# Side-chain edits in a minibinder against YdaF

Target, the putative ribosomal N-acetyltransferase YdaF: MEPIELRTDRLVLRAITAADEAALVEACNDPEITHYLPLPVPYSLEDARNFIVRSAQEWADNSRYGFGFFLRDTGELVGTCSLKSITPGVVEVGYWSASQYRRKGLTTEAIRRLCQWGFDELAAHRIEWWAVVGNDGSRAVAEAVGFEMEGLLHQRAYRREEPADWWVGGLLSRPE

Starting design, a 76-residue minibinder: EMSEEEVRALIAKMVEFMAGQFRRFFKDEEKPKRLKQIGYTLEDYYYLFRYWARRKGLTEEEQERAIKLLKEKIAQ

Co-folded model of the target and the binder:
């Protein structure tokens, strides 16, 4: 699939390009982001370039649909989000936002729009959310979008150099 | 209400997507093992496509057209 553009009241969701590399590097070196996400520390310009190349390949093979989300009025990068193909009809949402844009409903607005697109265009009937226990910001967004918290998995996977507990949530398509 | 041309274009787009996903999930080396473990079948995949086609507003006849085209596209 070719990358597409999504729009909300305040945001444009689009593929991250070479023009966005500097903004991506700046955001991904924020400790509040790197604490919960498997990002290189420090995050380099090469890491940003590799992400952009990989994201284009993932779009092309339909394995993951990655977006940056940008303020419509300023063009500033707010964060990134994606849907990842897991099994037929099931995708996993991922997201982060830069700390200065948090608690303004921007990430919730982006993810609500992204999930609707997944239901409409990816044949999805379920969207999964996974976060390390303690990532309360990610949980607050998922709950605001309407994800149901379905469980806690002890030592589900490593995060940094230790096993971590994980939350799982689900959002269902319910066309009635 | 969609025109016949709009319906045909939508079906072609949906079939292309599902055929691409079919190769990822049923023809790639490791992914068929995961689907087999949970008992996911090709018939389940066709039911998913019908579900999605219904959500897109396709009629039962248009759903059958779409399924036929998908079966033709993945029958190699």
């Amino acid at each position: 699939m070719e990358p597409i553009e999504l729009r909300t009241d305040r945001l444009v969701l689009r593929a991250i390009t070479a023009a966005d590399e500097a903004a991506l590097v700046e955001a991904c070196n924020d400790p509040e982001i790197t604490h919960y996400l498997p990002l290189p520390v420090p995050y380099s310009l090469e890491d940003a370039r590799n992400f952009i190349v990989r994201s284009a390949q993932e779009w092309a093979d339909n394995s993951r649909y990655g977006f940056g989300f940008f303020l419509r009025d300023t063009g500033e990068l707010v964060g990134t989000c994606s849907l990842k193909s897991i099994t037929p009809g099931v995708v996993e949402v991922g997201y982060w936002s830069a700390s200065q844009y948090r608690r303004k409903g921007l990430t919730t607005e982006a993810i609500r729009r992204l999930c609707q697109w997944g239901f409409d265009e990816l044949a999805a009937h379920r969207i999964e959310w996974w976060a390390v226990v303690g990532n309360d910001g990610s949980r607050a967004v998922a709950e605001a979008v309407g994800f149901e918290m379905e469980g806690l998995l002890h030592q589900r996977a490593y995060r940094r150099e230790e096993p971590a507990d994980w939350w799982v949530g689900g959002l269902l398509s319910r066309p009635e | 209400e969609m025109s016949e041309e709009e319906v045909r274009a939508l079906i072609a787009k949906m079939v292309e997507f599902m055929a691409g996903q079919f190769r990822r999930f049923f023809k790639d080396e490791e992914k068929p093992k995961r689907l087999k473990q949970i008992g996911y079948t090709l018939e389940d995949y066709y039911y998913l496509f019908r579900y999605w086609a219904r959500r897109k507003g396709l009629t039962e006849e248009e759903q059958e057209r779409a399924i036929k085209l998908l079966k033709e596209k993945i029958a190699q």

The target site included a strand and loop from Ser85 to Gly89, a helix end and loop from Phe119 to His125, and a stretch around Ser173, with Met1 and Ser63 also involved. The binder faced it with three helices and a loop. Every edited residue below belongs to the binder, and every contact partner to the target. All structures and binding outcomes described here were computed, not measured.

## Tyr40Ile, Leu48Ser and Trp52His

These edits made the first mutant far inferior to the starting design by the score. Originally, loop residue Tyr40 and Leu48 of helix 3 lay against target Pro88, while Trp52 packed on Glu121 and Ala123 and hydrogen-bonded to the Asp120 backbone. The mutant could not be placed reliably on the target, perhaps because the smaller side chains removed too much nonpolar surface.

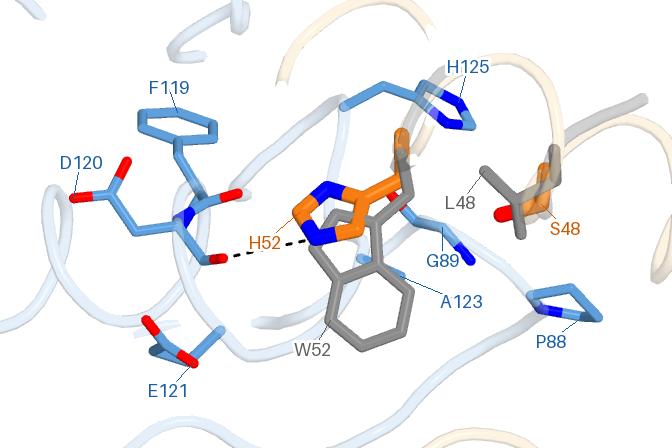
Trp52His and Leu48Ser near target Pro88, Asp120 and Ala123, with old side chains gray, new ones orange and target residues blue. Here and below, any dashes link polar atoms that lie close in one sampled model; the text goes by what most predictions agree on, which may be fewer bonds.

## Phe17Tyr, Tyr40Arg and Tyr51Ser

Predicted affinity fell sharply with this combination. On helix 1, Tyr17 kept its packing and added a hydrogen bond to the target's Leu122 backbone. However, Arg40 only grazed Pro88, binder Leu35 lost Thr87 and Pro88, and Ser51 gave up the tyrosine's contacts with His125, Ser173 and Pro175. The lost packing probably outweighed the added bond.

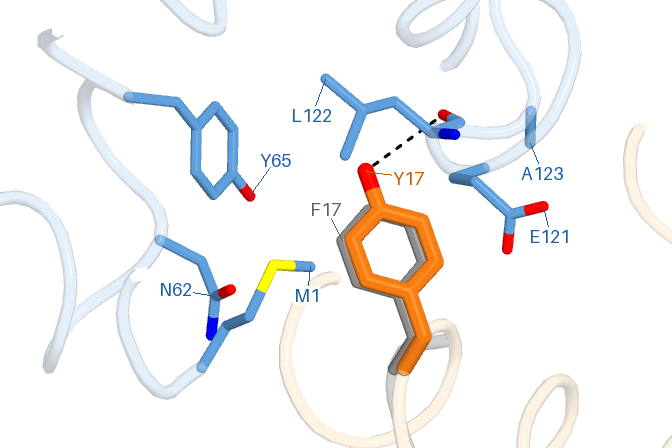
Phe17Tyr beside target Met1 and Leu122.

## Phe17Tyr, Arg34Tyr and Tyr51Leu

The predicted effect of these edits was neutral. Tyr17 again bonded to the Leu122 backbone, and Tyr34 on helix 2 packed on target Thr87, but Leu51 found no lasting partner. Gains and losses may have cancelled, and the starting design was kept.

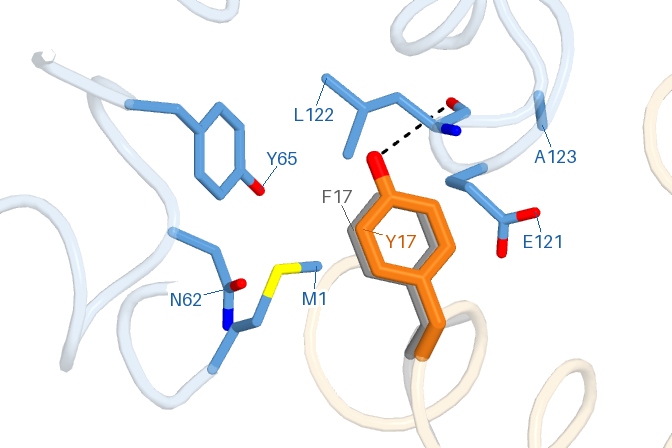
Phe17Tyr with target Met1, Glu121 and Leu122.

## Phe17Ile, Tyr45Phe and Tyr51Trp

This mutant was level with the starting design by the score and was not adopted. Ile17 kept target Met1 but lost Leu122, while Phe45 on helix 3 covered Pro88 as tyrosine had. The broader Trp51 ring packed on Ala124, His125 and Ser173, giving up Pro175 and the hydrogen bond to Ser173.

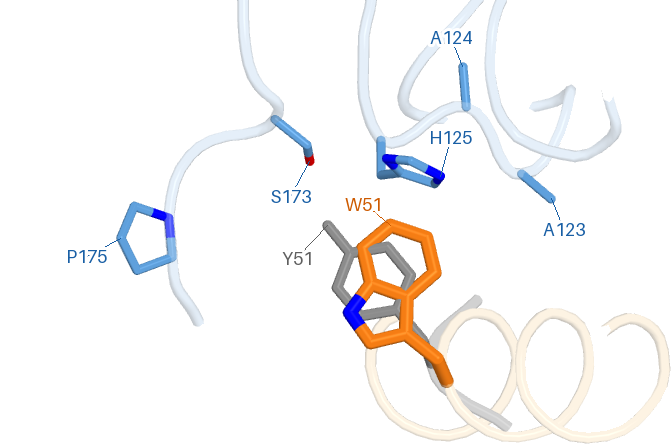
Tyr51Trp near target Ala124, His125 and Ser173.

## Gln21Thr and Arg55Leu

Together, these edits lowered predicted affinity. Thr21 on helix 1 gained packing on target Asn62. On helix 3, Arg55 had formed a salt bridge with Asp120 and hydrogen bonds to Ser173 and the Phe119 backbone. Leucine's side chain can do neither, a plausible source of the decline.

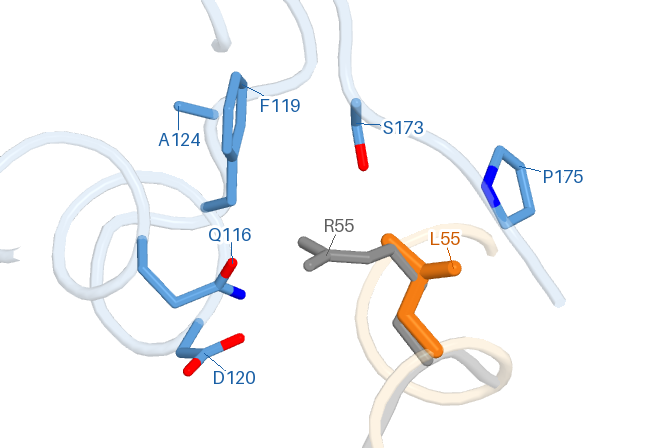
Arg55Leu near target Phe119, Asp120 and Ser173.

## Arg24Tyr and Tyr51Trp

Predicted affinity rose greatly, and this mutant became the best design so far. On helix 1, Tyr24 extended the arginine's packing from target Ser63 to Ser85, which binder Phe25 now also reached. Trp51 lay on Ala124, His125 and Ser173, while Arg55 traded Phe119 and Asp120 for the Arg174 backbone. Broad rings may suit both patches. Trp51 had brought no net gain in its earlier combination, which hints at a role for Tyr24, but neither edit was isolated.

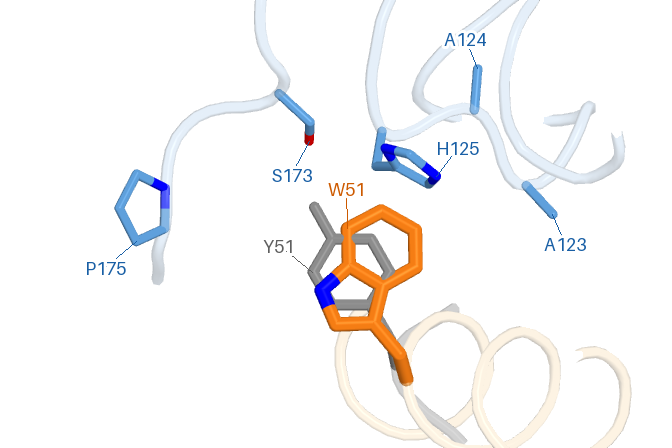
Tyr51Trp beside target Ala123, Ala124, His125 and Ser173.

## Phe25Arg, Tyr40Phe and Arg55Ser

The predicted effect was strongly negative. Phe25 on helix 1 had covered target Ser85 through Pro88. Arginine bonded to the Ile86 and Thr87 backbone but packed only on Thr87 and Pro88. Phe40 retained Pro88, whereas the short Ser55 lost the Arg174 bond. The new hydrogen bonds apparently could not offset these losses.

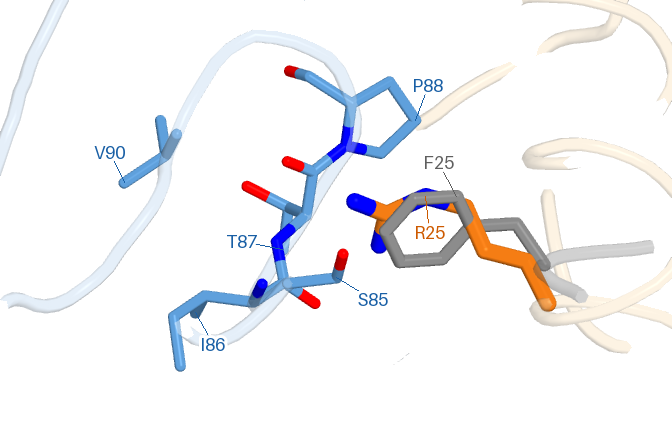
Phe25Arg along target Ser85, Ile86, Thr87 and Pro88.

## Asp44Met and Tyr45Phe

By the score, this pair was inferior to the best design so far. Position 44 on helix 3 had no stable target contact before or after, and Phe45 still lay on Pro88. The contacts left the decline unexplained.

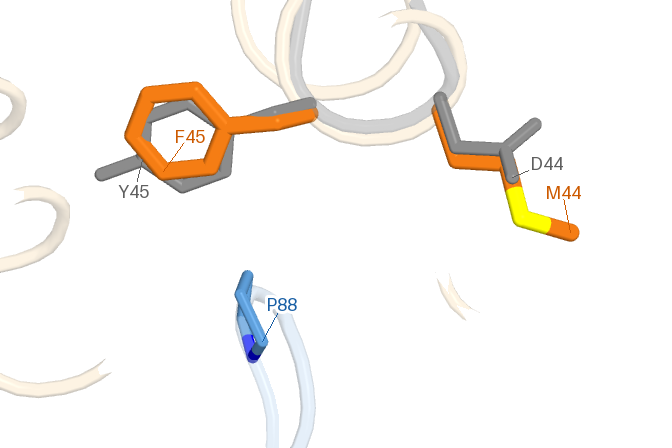
Tyr45Phe and Asp44Met, with target Pro88.

## Leu48Asp and Lys56Tyr

These helix 3 edits brought a steep fall in predicted affinity. Leu48 had packed on target Pro88 and Gly89, but aspartate merely brushed Pro88. Tyr56 kept the hydrogen bond to the Asp120 backbone and lost the lysine's salt bridge to Glu121. A carboxylate beside a nonpolar ring and a missing charge pair could both have been costly.

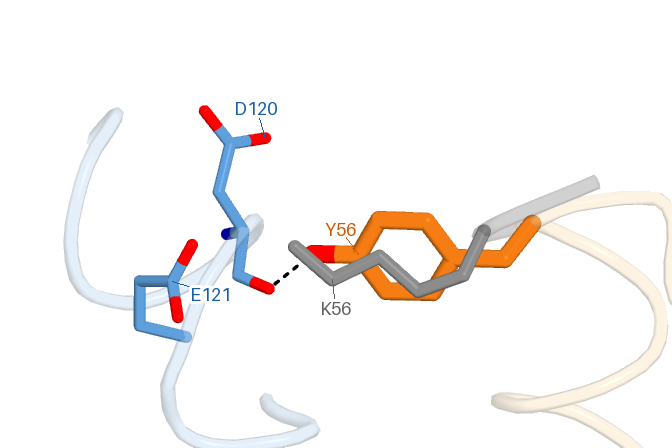
Lys56Tyr next to target Asp120 and Glu121.

## Phe17Ile, Pro32Ala and Tyr45Phe

The predicted effect was positive, and the mutant became the best design so far. Ile17 kept target Met1 and released Leu122, whose backbone gained a hydrogen bond from binder Gln21. Phe45 stayed on Pro88. Position 32 had no lasting target contact, though alanine may suit helix 2 better than proline. The other two edits had appeared earlier without net benefit, so the gain may have depended on Ala32 or on the surrounding sequence.

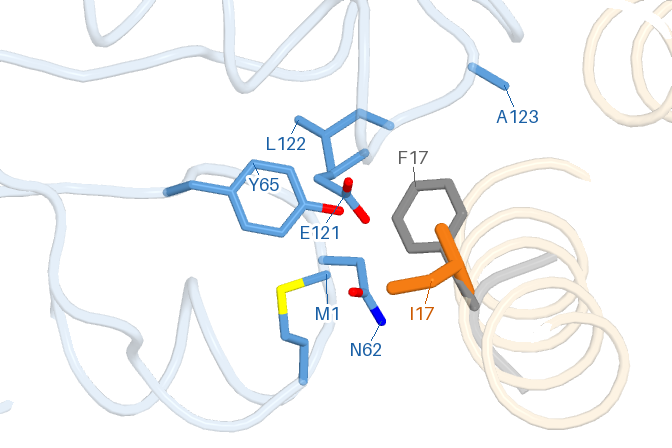
Phe17Ile near target Met1 and Leu122.

## Gln21Asn, Tyr24Phe and Arg55Gly

Predicted affinity fell with these edits. Phe24 matched the tyrosine's packing on target Asn62, Ser63 and Ser85. The shorter Asn21 lost the Leu122 backbone bond, and Gly55 lost the bonds to Ser173 and Arg174, suggesting that polar reach mattered at one or both positions.

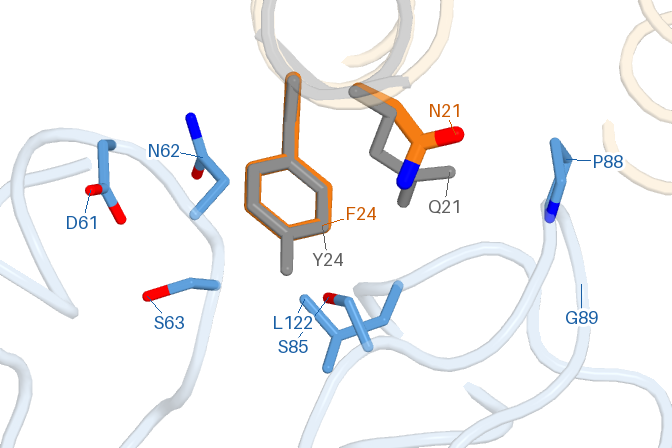
Tyr24Phe and Gln21Asn among target Asn62, Ser63, Ser85 and Leu122.

## Gly20His, Phe45Ile and Leu48Met

This mutant was far inferior by the score. His20 on helix 1 packed on target Asn62, Ile45 retained Pro88, and Met48 added Ala123 to the leucine's contacts. Binder Trp51 lost Ala124, however, and Arg55 changed backbone partners. The contacts did not clearly explain so large a drop, although the new shapes may have disturbed the fit.

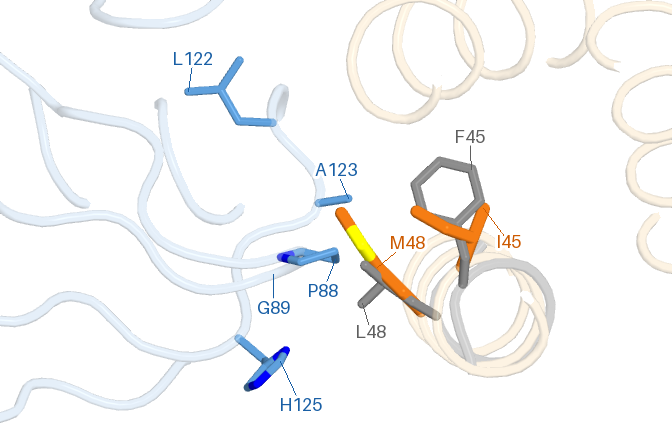
Leu48Met and Phe45Ile near target Pro88, Gly89 and Ala123.

## Gly20Ala and Tyr47Asp

Predicted affinity was essentially unchanged, and neither edit was kept. Ala20, like glycine, only skimmed target Asn62, and position 47 on helix 3 had no stable contact with either side chain.

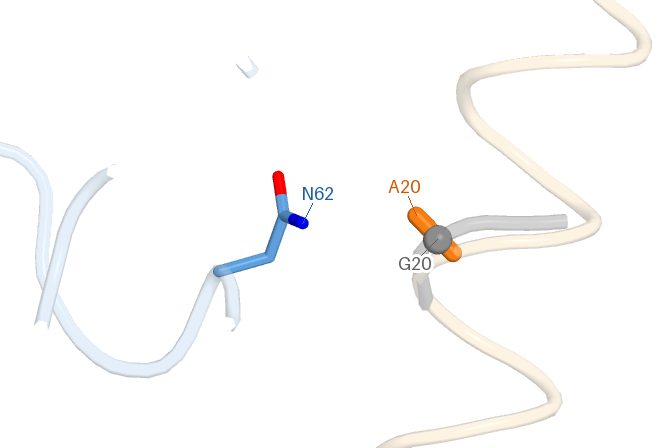
Gly20Ala beside target Asn62.

## Lys13Ile, Phe25Leu and Phe26Arg

These helix 1 edits had a negative predicted effect. Ile13 removed a salt bridge to target Glu121, and Arg26 lost a marginal contact with Pro88. Leu25 still spanned Ser85 through Pro88, though with a smaller side chain. Either the lost charge pair or the lost rings could have been responsible.

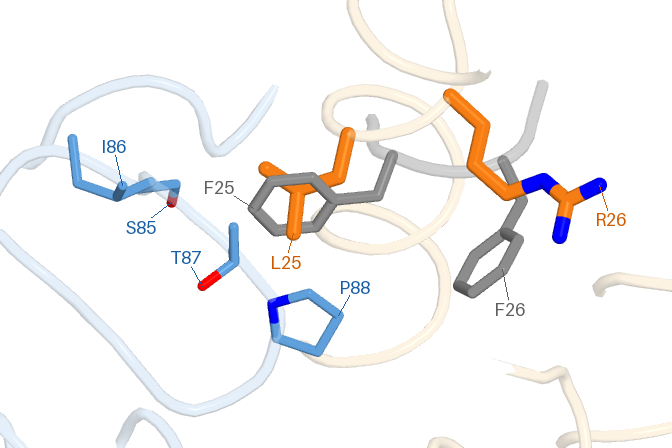
Phe25Leu and Phe26Arg near target Ser85 through Pro88.

## Phe25Leu and Arg55Met

Predicted affinity dropped sharply for this pair. Here Leu25 held only target Thr87 and Pro88, losing Ser85 and Ile86. Met55 packed on Arg174 but lacked the arginine's hydrogen bonds, which suggests that length alone was insufficient there.

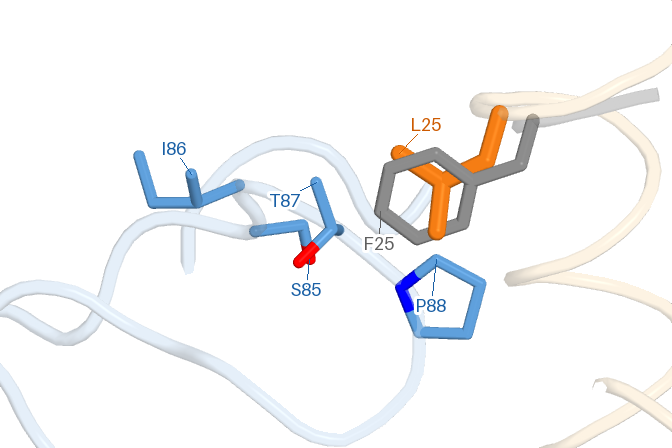
Phe25Leu along target Ser85, Ile86, Thr87 and Pro88.

## Gly20Ser, Phe26Ile and Phe45Val

The combination was far inferior by the score. Ser20 stayed at the fringe of target Asn62, while Ile26, Val45 and the unedited Leu35 all lost contact with Pro88. Arg55 regained its Asp120 salt bridge, apparently too little to compensate for the thinner packing around the proline.

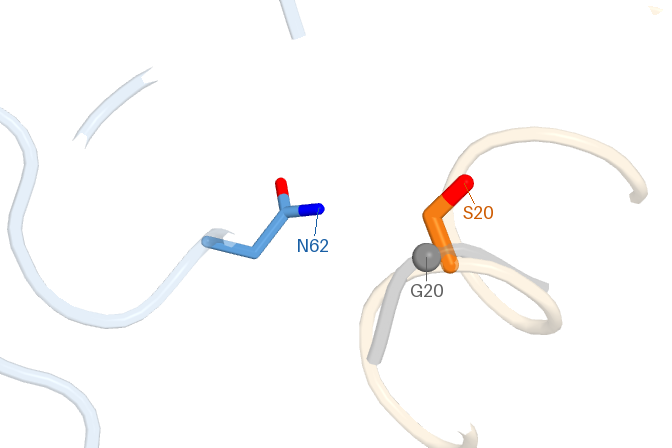
Gly20Ser beside target Asn62.

## Val7Ile and Arg8Glu

These edits had no appreciable predicted effect and were not retained. Neither helix 1 position made lasting target contact before or after, which probably explains why even a charge reversal was tolerated.

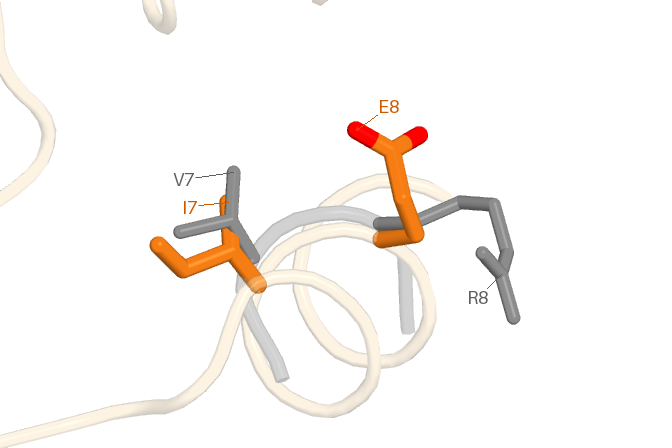
Val7Ile and Arg8Glu, with no target residue close enough to be drawn.

## Lys27Leu, Arg34Met and Asp44Met

Predicted affinity held steady, and the best design so far stood. Leu27 and Met44 had no stable target partners, and Met34 gained only a glancing contact with Ile86. Asp44Met had accompanied a decline earlier, so its effect may depend on context.

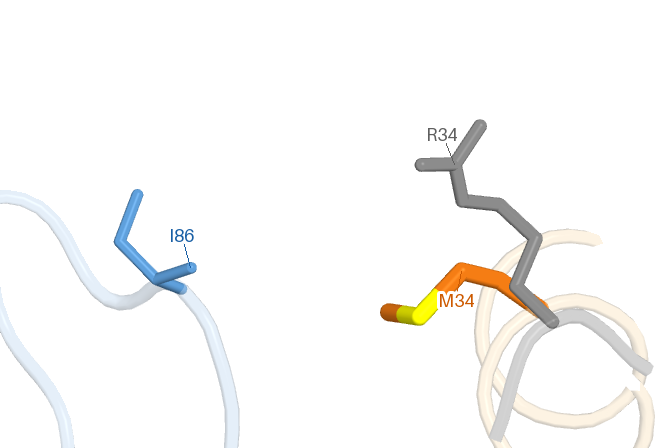
Arg34Met near target Ile86.

## The final design

The best design overall carried Phe17Ile, Arg24Tyr, Pro32Ala, Tyr45Phe and Tyr51Trp. It was far superior to the starting design by the score, and its interface was predicted with confidence.

Final sequence: EMSEEEVRALIAKMVEIMAGQFRYFFKDEEKAKRLKQIGYTLEDFYYLFRWWARRKGLTEEEQERAIKLLKEKIAQ

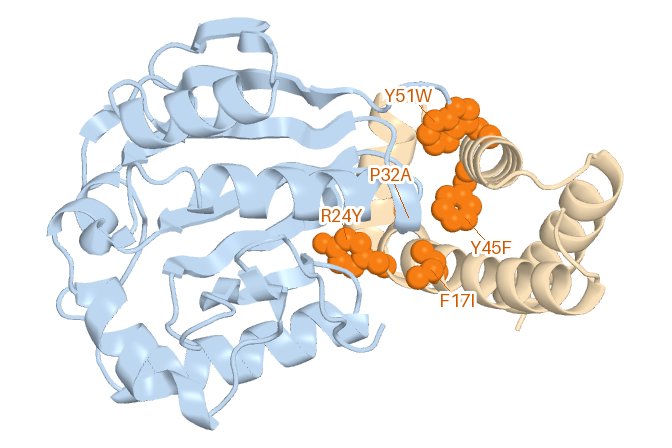
The whole final complex, with the target pale blue, the binder pale orange and side chains that differ from the start as orange spheres.

## What the predictions favor against YdaF

Because edits were made in groups, these preferences are inferences. The predictions favored nonpolar and aromatic packing around target Pro88, supplied by binder Phe25, Leu35, Tyr40, Phe45 and Leu48. On neighboring surfaces, they favored Tyr24 against Asn62, Ser63 and Ser85, Trp51 against Ala123 through His125, and Trp52 against Glu121 and Ala123. Isoleucine at position 17 sufficed to pack on Met1.

Long polar side chains completed the modelled interface. Binder Lys13 and Lys56 paired with target Glu121, Gln21 reached the Leu122 backbone, and Arg55 bonded to Ser173 and the Arg174 backbone. Every mutant lacking Arg55 had lower predicted affinity, although its salt bridge to Asp120 appeared dispensable.

The predictions argued against replacing Phe25 or Leu48, placing charged or small branched side chains around Pro88, and shortening or neutralizing the polar residues. Binder positions 7, 8, 27, 34 and 47 tolerated the changes tried without net gain. Overall, the predictions favored close packing around Pro88, flanked by aromatic rings and long hydrogen-bond donors.